Biochemist: How does a binder cover exposed aromatic side chains while also satisfying the acidic groups and backbone around them? That is the problem posed by this site on the Phage-Barnase-EndoU-ColicinE5/D-RelE like nuclease 3 domain-containing protein.

The target sequence is: MNKITAAGYDPLIKRDGNVFNKYGEPLADSREVAELLSVDHSRLVEDIYDLEVPDDIYFANFTPDFVREGRKFIWVFYMTHIGYDLLVRKYRKKPVRCREGVAKRDTVEGGVP

The starting minibinder, of 79 residues, is: HLPKISQKSLQDLQRINYKLIRESEELKDIPKSELIELQDEFLAKMIEEGGEEGVKKFDNMSFEEKEQAFLDFLKKRNQ

Computed backbone of the complex, before any changes:
């Protein structure tokens, strides 16, 4: 009776800096995930696109948004725990190269609001 | 205040791109970073040039109409 539909889920619920779906499940913002994994966000977006999972699993666990950031619009993804797990499995098998590309920019620009 | 493209339209666009990657001889070899930049450009142009009216029009398109709109954008870009 209650099937997942292609109409998209209800709008994301944002509360206290957290994002939730209709069912109350907390979702991880891809920008925060990129920071956590010490990878560039645009690269993380590519890796989300590179996931080889069935469409119904993919869209159930990764919710896209297109947001303005500075002068540009970027894709962001809000992911479930399952989506996050699928994504990080790729990084566990990767060499230290992901770390090299992102963590090198820990200078003034990255740390000071 | 800029108009916001619906979540459904964004999902439709991603499904269109998955379809094109799997089914298009011309697009299957495009790096995913380039495909994402093309999507960014398409959506940004829609928001900035089409405004609220353009975004609403796109949101009301069928999947096939959205696919054709993206393909037309790609063709003009490659001229």
């Amino acid at each position: 009776m209650n099937k997942i539909t292609a109409a998209g889920y209800d709008p994301l619920i944002k509360r206290d800096g957290n994002v939730f779906n209709k069912y109350g499940e907390p979702l991880a913002d891809s920008r925060e995930v990129a920071e956590l994994l010490s990878v560039d966000h645009s690269r993380l977006v590519e890796d989300i696109y590179d996931l080889e999972v069935p469409d119904d699993i993919y869209f159930a666990n990764f919710t896209p948004d297109f947001v303005r950031e500075g002068r540009k619009f970027i894709w962001v993804f809000y992911m479930t725990h399952i989506g996050y797990d699928l994504l990080v499995r790729k990084y566990r098998k990767k060499p230290v190269r992901c770390r090299e590309g992102v963590a090198k920019r820990d200078t003034v620009e990255g740390g000071v609001p | 205040h800029l108009p916001k493209i619906s979540q459904k339209s964004l999902q439709d666009l991603q499904r269109i791109n998955y379809k094109l990657i799997r089914e298009s001889e011309e697009l299957k070899d495009i790096p995913k970073s380039e495909l994402i930049e093309l999507q960014d450009e398409f959506l940004a142009k829609m928001i900035e040039e089409g405004g609220e009216e353009g975004v609403k029009k796109f949101d009301n398109m069928s999947f096939e109409e959205k696919e054709q709109a993206f393909l037309d954008f790609l063709k003009k870009r490659n001229q």

Structural biologist: The binder meets the site mainly with its first two helices. All structures and binding effects here are computed, not measured.

Biochemist: Were the binder to carry Q39R, how would it fare against the starting design?

Structural biologist: Likely better. In the second helix, Q39 hydrogen-bonds to target Y49, whereas arginine lies against target W75, and its long side chain and flat, charged tip may suit that ring. Binder K8 also reaches target Y9, while binder S33 leaves target E46. Q39R is carried forward.

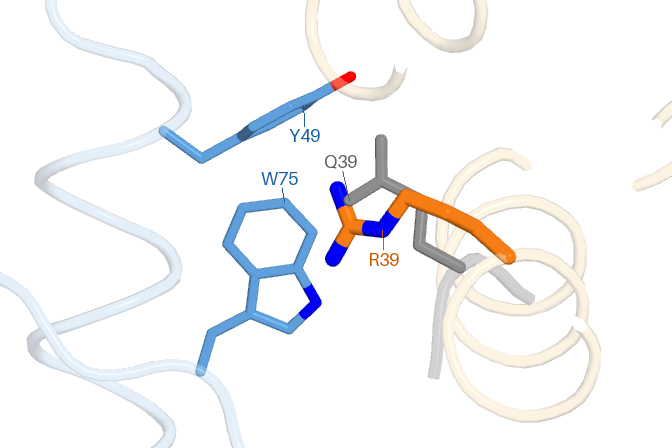
Q39R beside target Y49 and W75, with the old side chain gray, the new one orange and target residues blue. The close-ups each come from a single predicted structure, whose polar contacts are dashed; the text follows the consensus of the predictions, so the two can differ.

Biochemist: How does I47L look for binding?

Structural biologist: Unremarkable, with predicted binding about unchanged. Either isomer rests against target F66 and F73 from the second helix, although binder R15 loses a salt bridge to target D55. I47 stays.

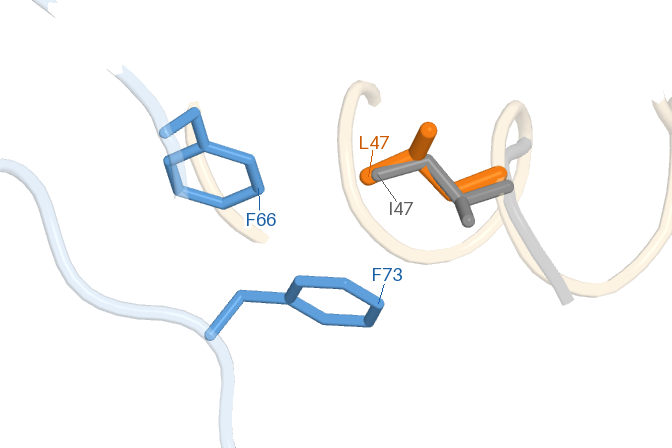
I47L with target F66 and F73.

Biochemist: How does N17L+E48F compare with the best design so far?

Structural biologist: It probably underperforms by a wide margin. It removes the first-helix hydrogen bond from N17 to target Y49 and changes a second-helix residue touching target F73. The variant cannot be placed reliably on the target, so I can't describe new contacts or blame either replacement.

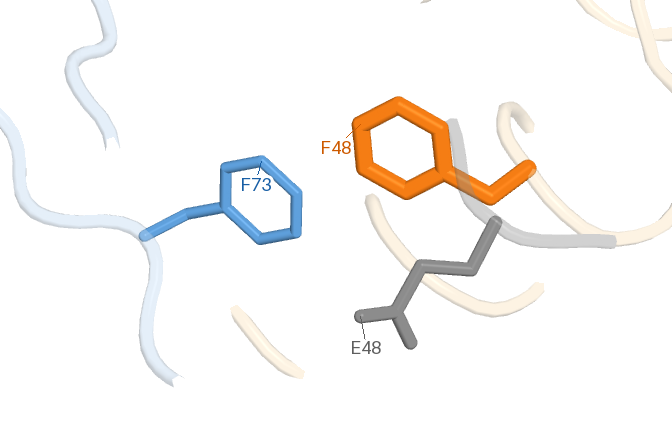
E48F with target F73.

Biochemist: Is L10V expected to enhance or reduce affinity?

Structural biologist: It is expected to reduce it. Valine touches the same target residues from the first helix, P64, D65, F66 and W75, but the binder shifts. Its Q11 moves from target F59 to D10, and its R15 gives up target D55 and meets A7. Perhaps the shorter side chain makes the helix settle less favorably.

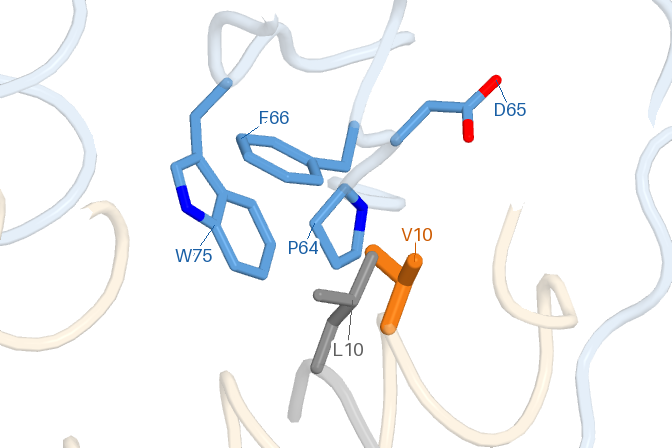
L10V with target P64, D65, F66 and W75.

Biochemist: Would you call Q14H beneficial, detrimental or neutral?

Structural biologist: Beneficial, by prediction. In the first helix, Q14 touches target Y49, W75 and F77 and hydrogen-bonds to Y58. Histidine gives up that bond but contacts all of those residues, plus target F59 and P64. A flat, polar ring seems to suit this aromatic pocket. Binder Q7 and Q11 also gain hydrogen bonds to the target backbone, though L10 loses some packing. Q14H joins Q39R.

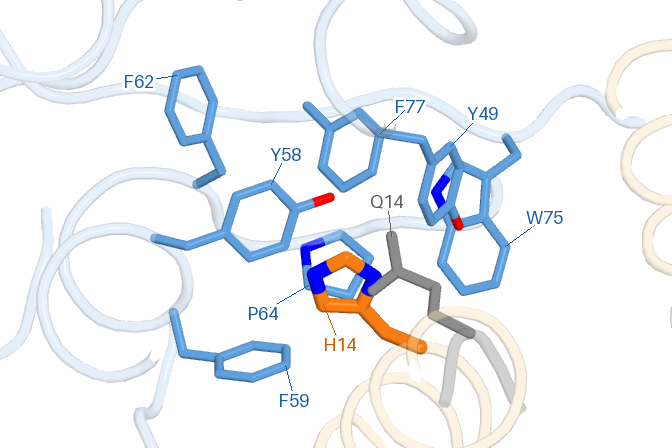
Q14H among target Y49, Y58, F59, P64, W75 and F77.

Biochemist: Does Q11E weaken or strengthen the association?

Structural biologist: It is predicted to do neither. First-helix Q11 touches target Y9, D10 and P64 and hydrogen-bonds to the D10 backbone. Glutamate keeps only the P64 contact, which suggests that the others are dispensable. It isn't adopted.

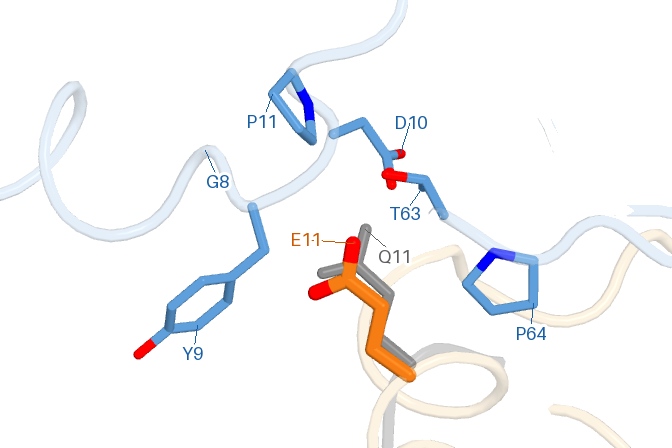
Q11E near target Y9, D10 and P64.

Biochemist: How would the binder fare with Q11D+D40N?

Structural biologist: Likely better than the best design so far. D11 only grazes the target around D10 and P64, losing the backbone hydrogen bond, while second-helix position 40 touches target F66 either way. The contacts don't explain the gain. Removing a charge beside an aromatic ring might help, but neither replacement is isolated. Both are carried forward.

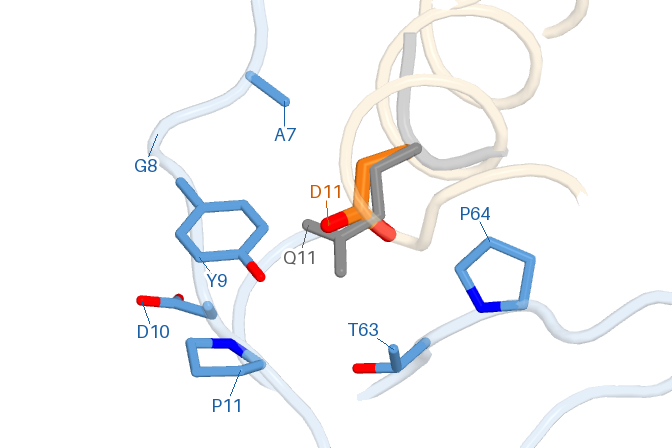
Q11D near target A7, G8, Y9, D10, T63 and P64.

Biochemist: What is the outlook for D12E+H14L?

Structural biologist: Poor; modelled binding deteriorates. First-helix D12 hydrogen-bonds to the backbone of target A7, while glutamate finds no lasting partner. Leucine keeps histidine's pocket neighbors but cannot make the hydrogen bond that H14 now forms with target Y49. Binder R22 also loses its bonds to the target backbone. Lost polar contacts may be the cost, though I can't divide it between the replacements.

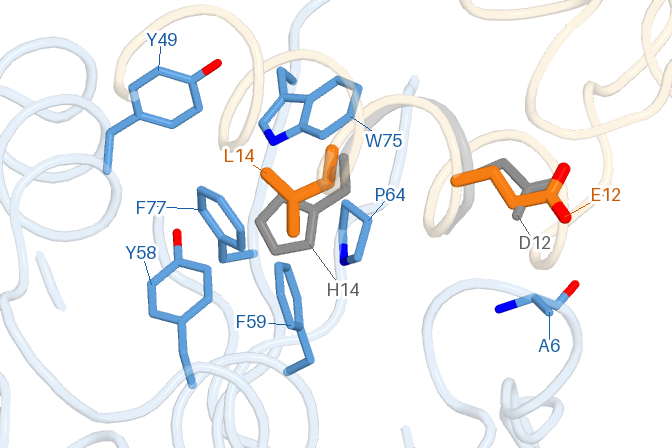
D12E+H14L with target A6, Y49, Y58, F59, P64, W75 and F77.

Biochemist: How does Q7R+I21V measure up?

Structural biologist: It probably underperforms the best design so far. Both positions are in the first helix. Arginine keeps Q7's contacts with target L12 and the P64 backbone, adding Y9 and a salt bridge to D65. However, binder K4 loses its own bridge to D65, so that may be merely an exchange. Valine, meanwhile, loses I21's contact with target Y49.

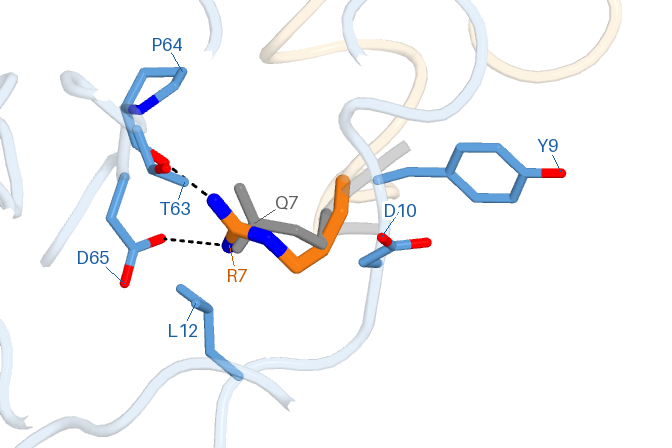
Q7R with target Y9, L12, P64 and D65.

Biochemist: Should K4M raise or lower affinity?

Structural biologist: It is expected to do neither. In the binder's opening loop, K4 pairs with target D65 but also sits near the positive target K14. Methionine makes no persistent contact, so losing an attraction and a repulsion together may roughly cancel. K4 stays.

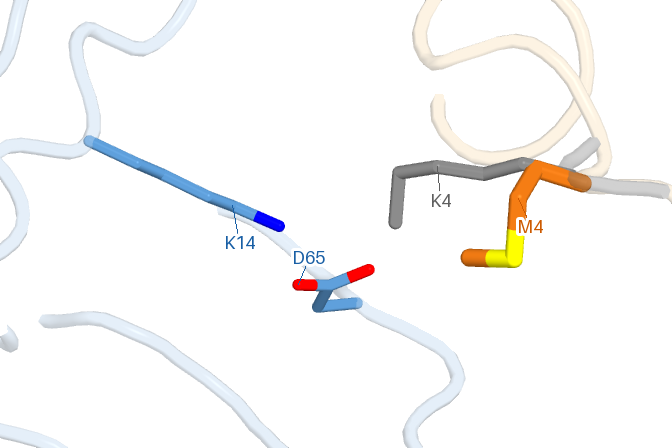
K4M with target K14 and D65.

Biochemist: Which label fits R15N+N40W: beneficial, detrimental or neutral?

Structural biologist: Strongly detrimental, as computed. First-helix R15 lies against target A7 and F59, and binder N40 against target F66. No dependable bound arrangement emerges for the variant. Shortening one side chain could remove packing and enlarging the other could cause crowding, but both ideas are conjecture.

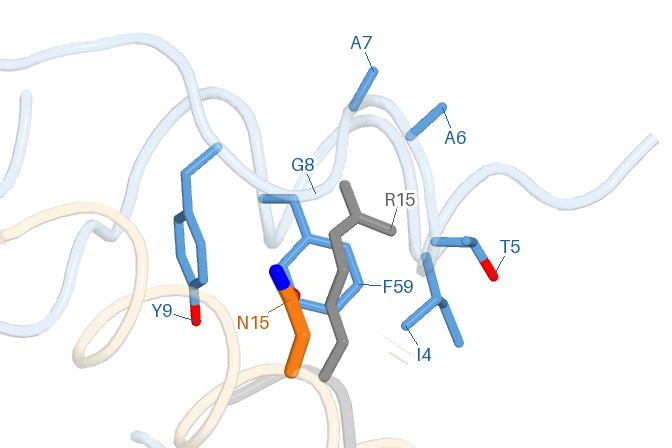
R15N near target I4, A7, Y9 and F59.

Biochemist: Does D29N tighten or loosen the association?

Structural biologist: Neither, according to the prediction. This binder loop position doesn't engage the target consistently with either side chain, which probably explains the indifference. D29 stays.

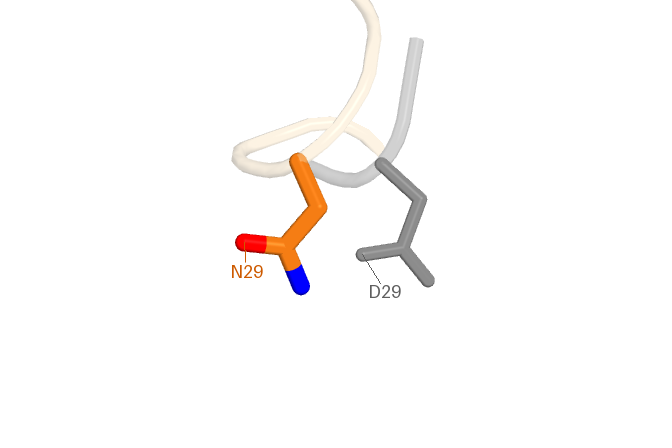
D29N, with no target residue close enough to be drawn.

Biochemist: Were the binder to carry R22K+L43F, how would it do?

Structural biologist: Likely far worse. First-helix R22 hydrogen-bonds to the backbone of target Y49 and L51, and lysine, lacking arginine's forked tip, holds neither. In the second helix, phenylalanine touches target F66 and W75 as L43 does, while binder K4 and N17 lose contacts elsewhere. The missing backbone bonds, the added bulk or both could be responsible.

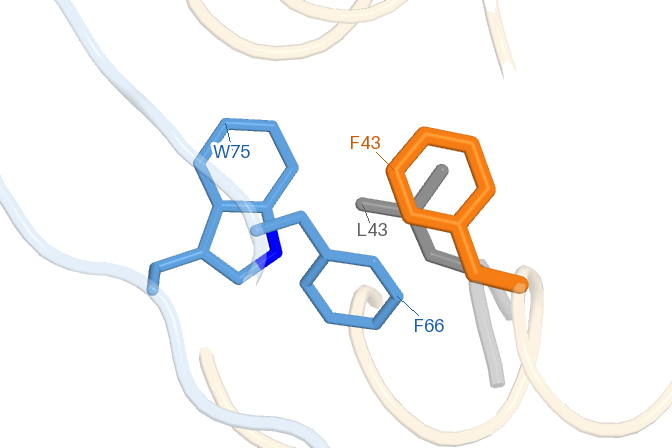
L43F with target F66 and W75.

Biochemist: How does D11S+R39V look for binding?

Structural biologist: Poor; predicted binding declines. Serine improves on D11's glancing contacts, bonding to the backbone of target G8 and touching Y9. Valine still meets target W75 but loses the hydrogen bond that R39 now makes to target Y49. That loss may outweigh the gains, although neither replacement appears alone.

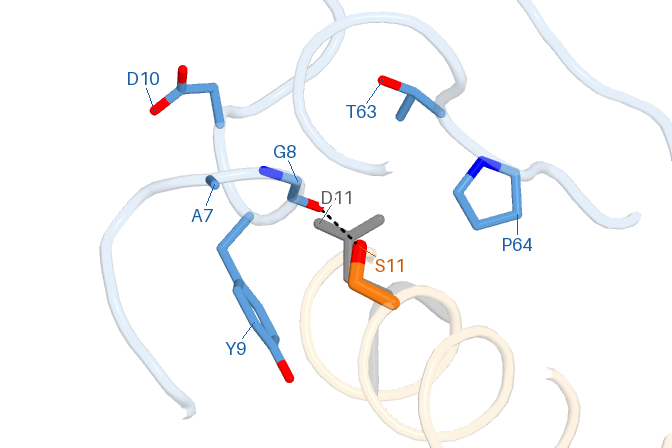
D11S near target G8, Y9, D10 and P64.

Biochemist: How would you rate L13H+R22K against the best design so far?

Structural biologist: It probably falls far short. First-helix L13 only brushes target W75, while R22 supplies those backbone bonds. The variant's placement is too uncertain to read new contacts. Both variants containing R22K do badly, which casts suspicion on it without separating it from its partners.

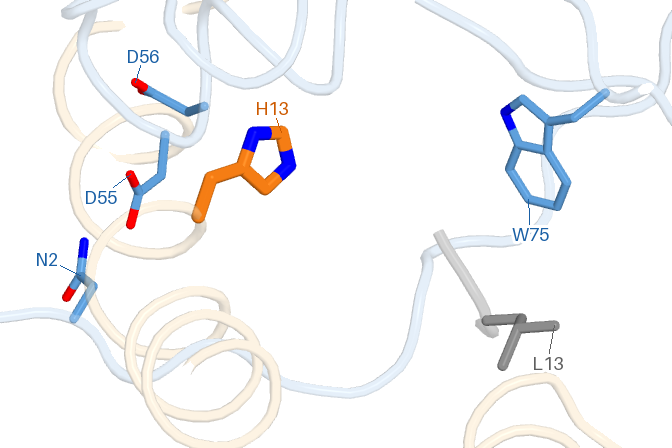
L13H laid onto the earlier design's pose, with target N2, D55, D56 and W75.

Biochemist: Is Q7D+E23M expected to be affinity-enhancing or affinity-reducing?

Structural biologist: It is expected to be sharply reducing. Aspartate trades Q7's contact with target L12 and its bond to the P64 backbone for a contact with Y9, and binder K4 loses target D65. Farther along the first helix, methionine settles against target I4, which E23 hardly reaches. Another negative charge near target D10 and D65 may be unwelcome, but I can't exclude a cost from E23M.

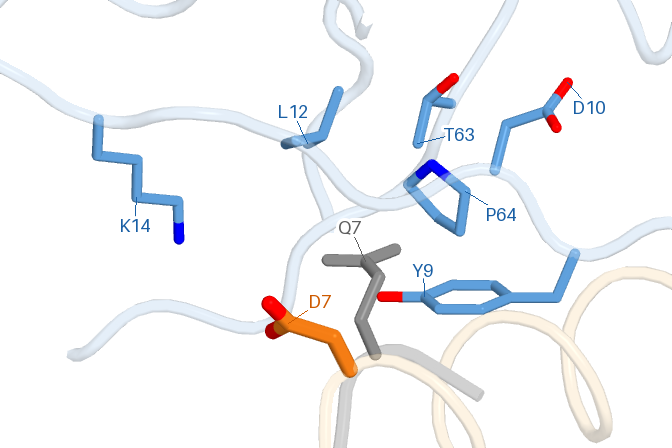
Q7D near target Y9, D10, L12 and P64.

Biochemist: Is K32N+A44P beneficial, detrimental or neutral?

Structural biologist: Highly detrimental, by prediction. Both positions are in the second helix. Asparagine keeps K32's contact with target E46 but turns its salt bridge to target D50 into a hydrogen bond. Proline rests on target F66, which A44 only skims, and binder H14 loses target W75. Proline may distort the helix, and losing the charge pair could add to the damage.

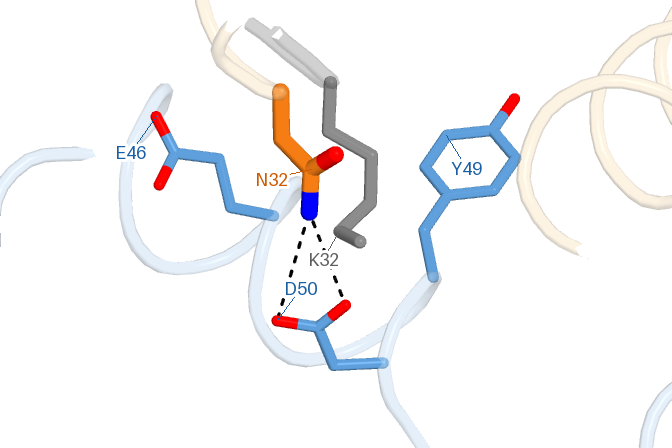
K32N with target E46, Y49 and D50.

Biochemist: Does K8T weaken or strengthen the association?

Structural biologist: As modelled, it does neither. First-helix K8 lightly touches target A6, A7 and Y9. Threonine sits against Y9, and binder D12 and R15 also gain contacts with that ring, yet these bring no clear advantage. K8 stays.

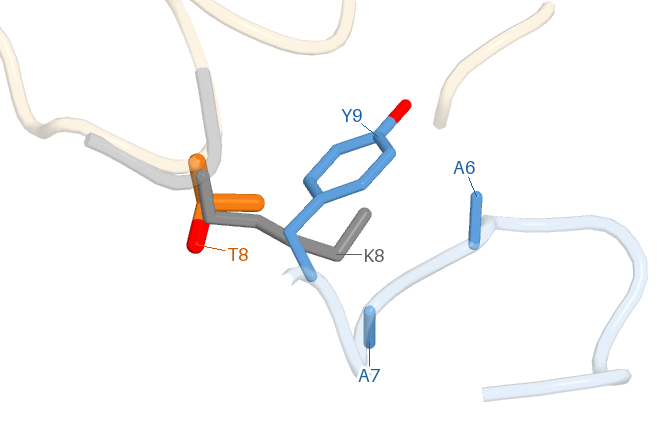
K8T with target A6, A7 and Y9.

Biochemist: Which design comes out best overall?

Structural biologist: The one carrying Q11D+Q14H+Q39R+D40N. It is predicted to bind far better than the starting design, and its interface is modelled with confidence.

Its sequence is: HLPKISQKSLDDLHRINYKLIRESEELKDIPKSELIELRNEFLAKMIEEGGEEGVKKFDNMSFEEKEQAFLDFLKKRNQ

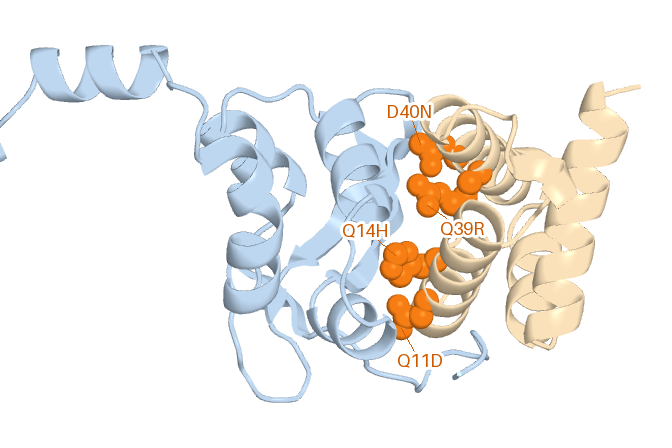
The whole final complex, with the target pale blue, the binder pale orange and the side chains of Q11D+Q14H+Q39R+D40N as orange spheres.

Biochemist: What, then, does this target want from a binder?

Structural biologist: The predictions favor side chains that cover its aromatic rings while also offering hydrogen bonds. Histidine at binder position 14 fills the pocket of target Y49, Y58, F59, P64, W75 and F77, and arginine at 39 lies on target W75. Each helps as a single replacement, and both bond to target Y49 in the final design. Aliphatic residues at binder positions 10, 43 and 47 cover the patch around target F66, with leucine preferred to valine at 10 and either leucine or isoleucine accepted at 47. Binder D11 and N40 are favored as a pair.

Around that core, the predictions favor keeping binder Q7, D12 and R22 for their bonds to the target backbone, and K32 for its salt bridge to target D50, though that evidence comes from paired replacements. Binder positions 4, 8 and 29 tolerate the changes tried. With the same caution about pairs, the things to avoid are bulky aromatics at 40, 43 or 48, aspartate at 7, lysine at 22, proline within the second helix, and nonpolar replacements that give up hydrogen bonds to target Y49.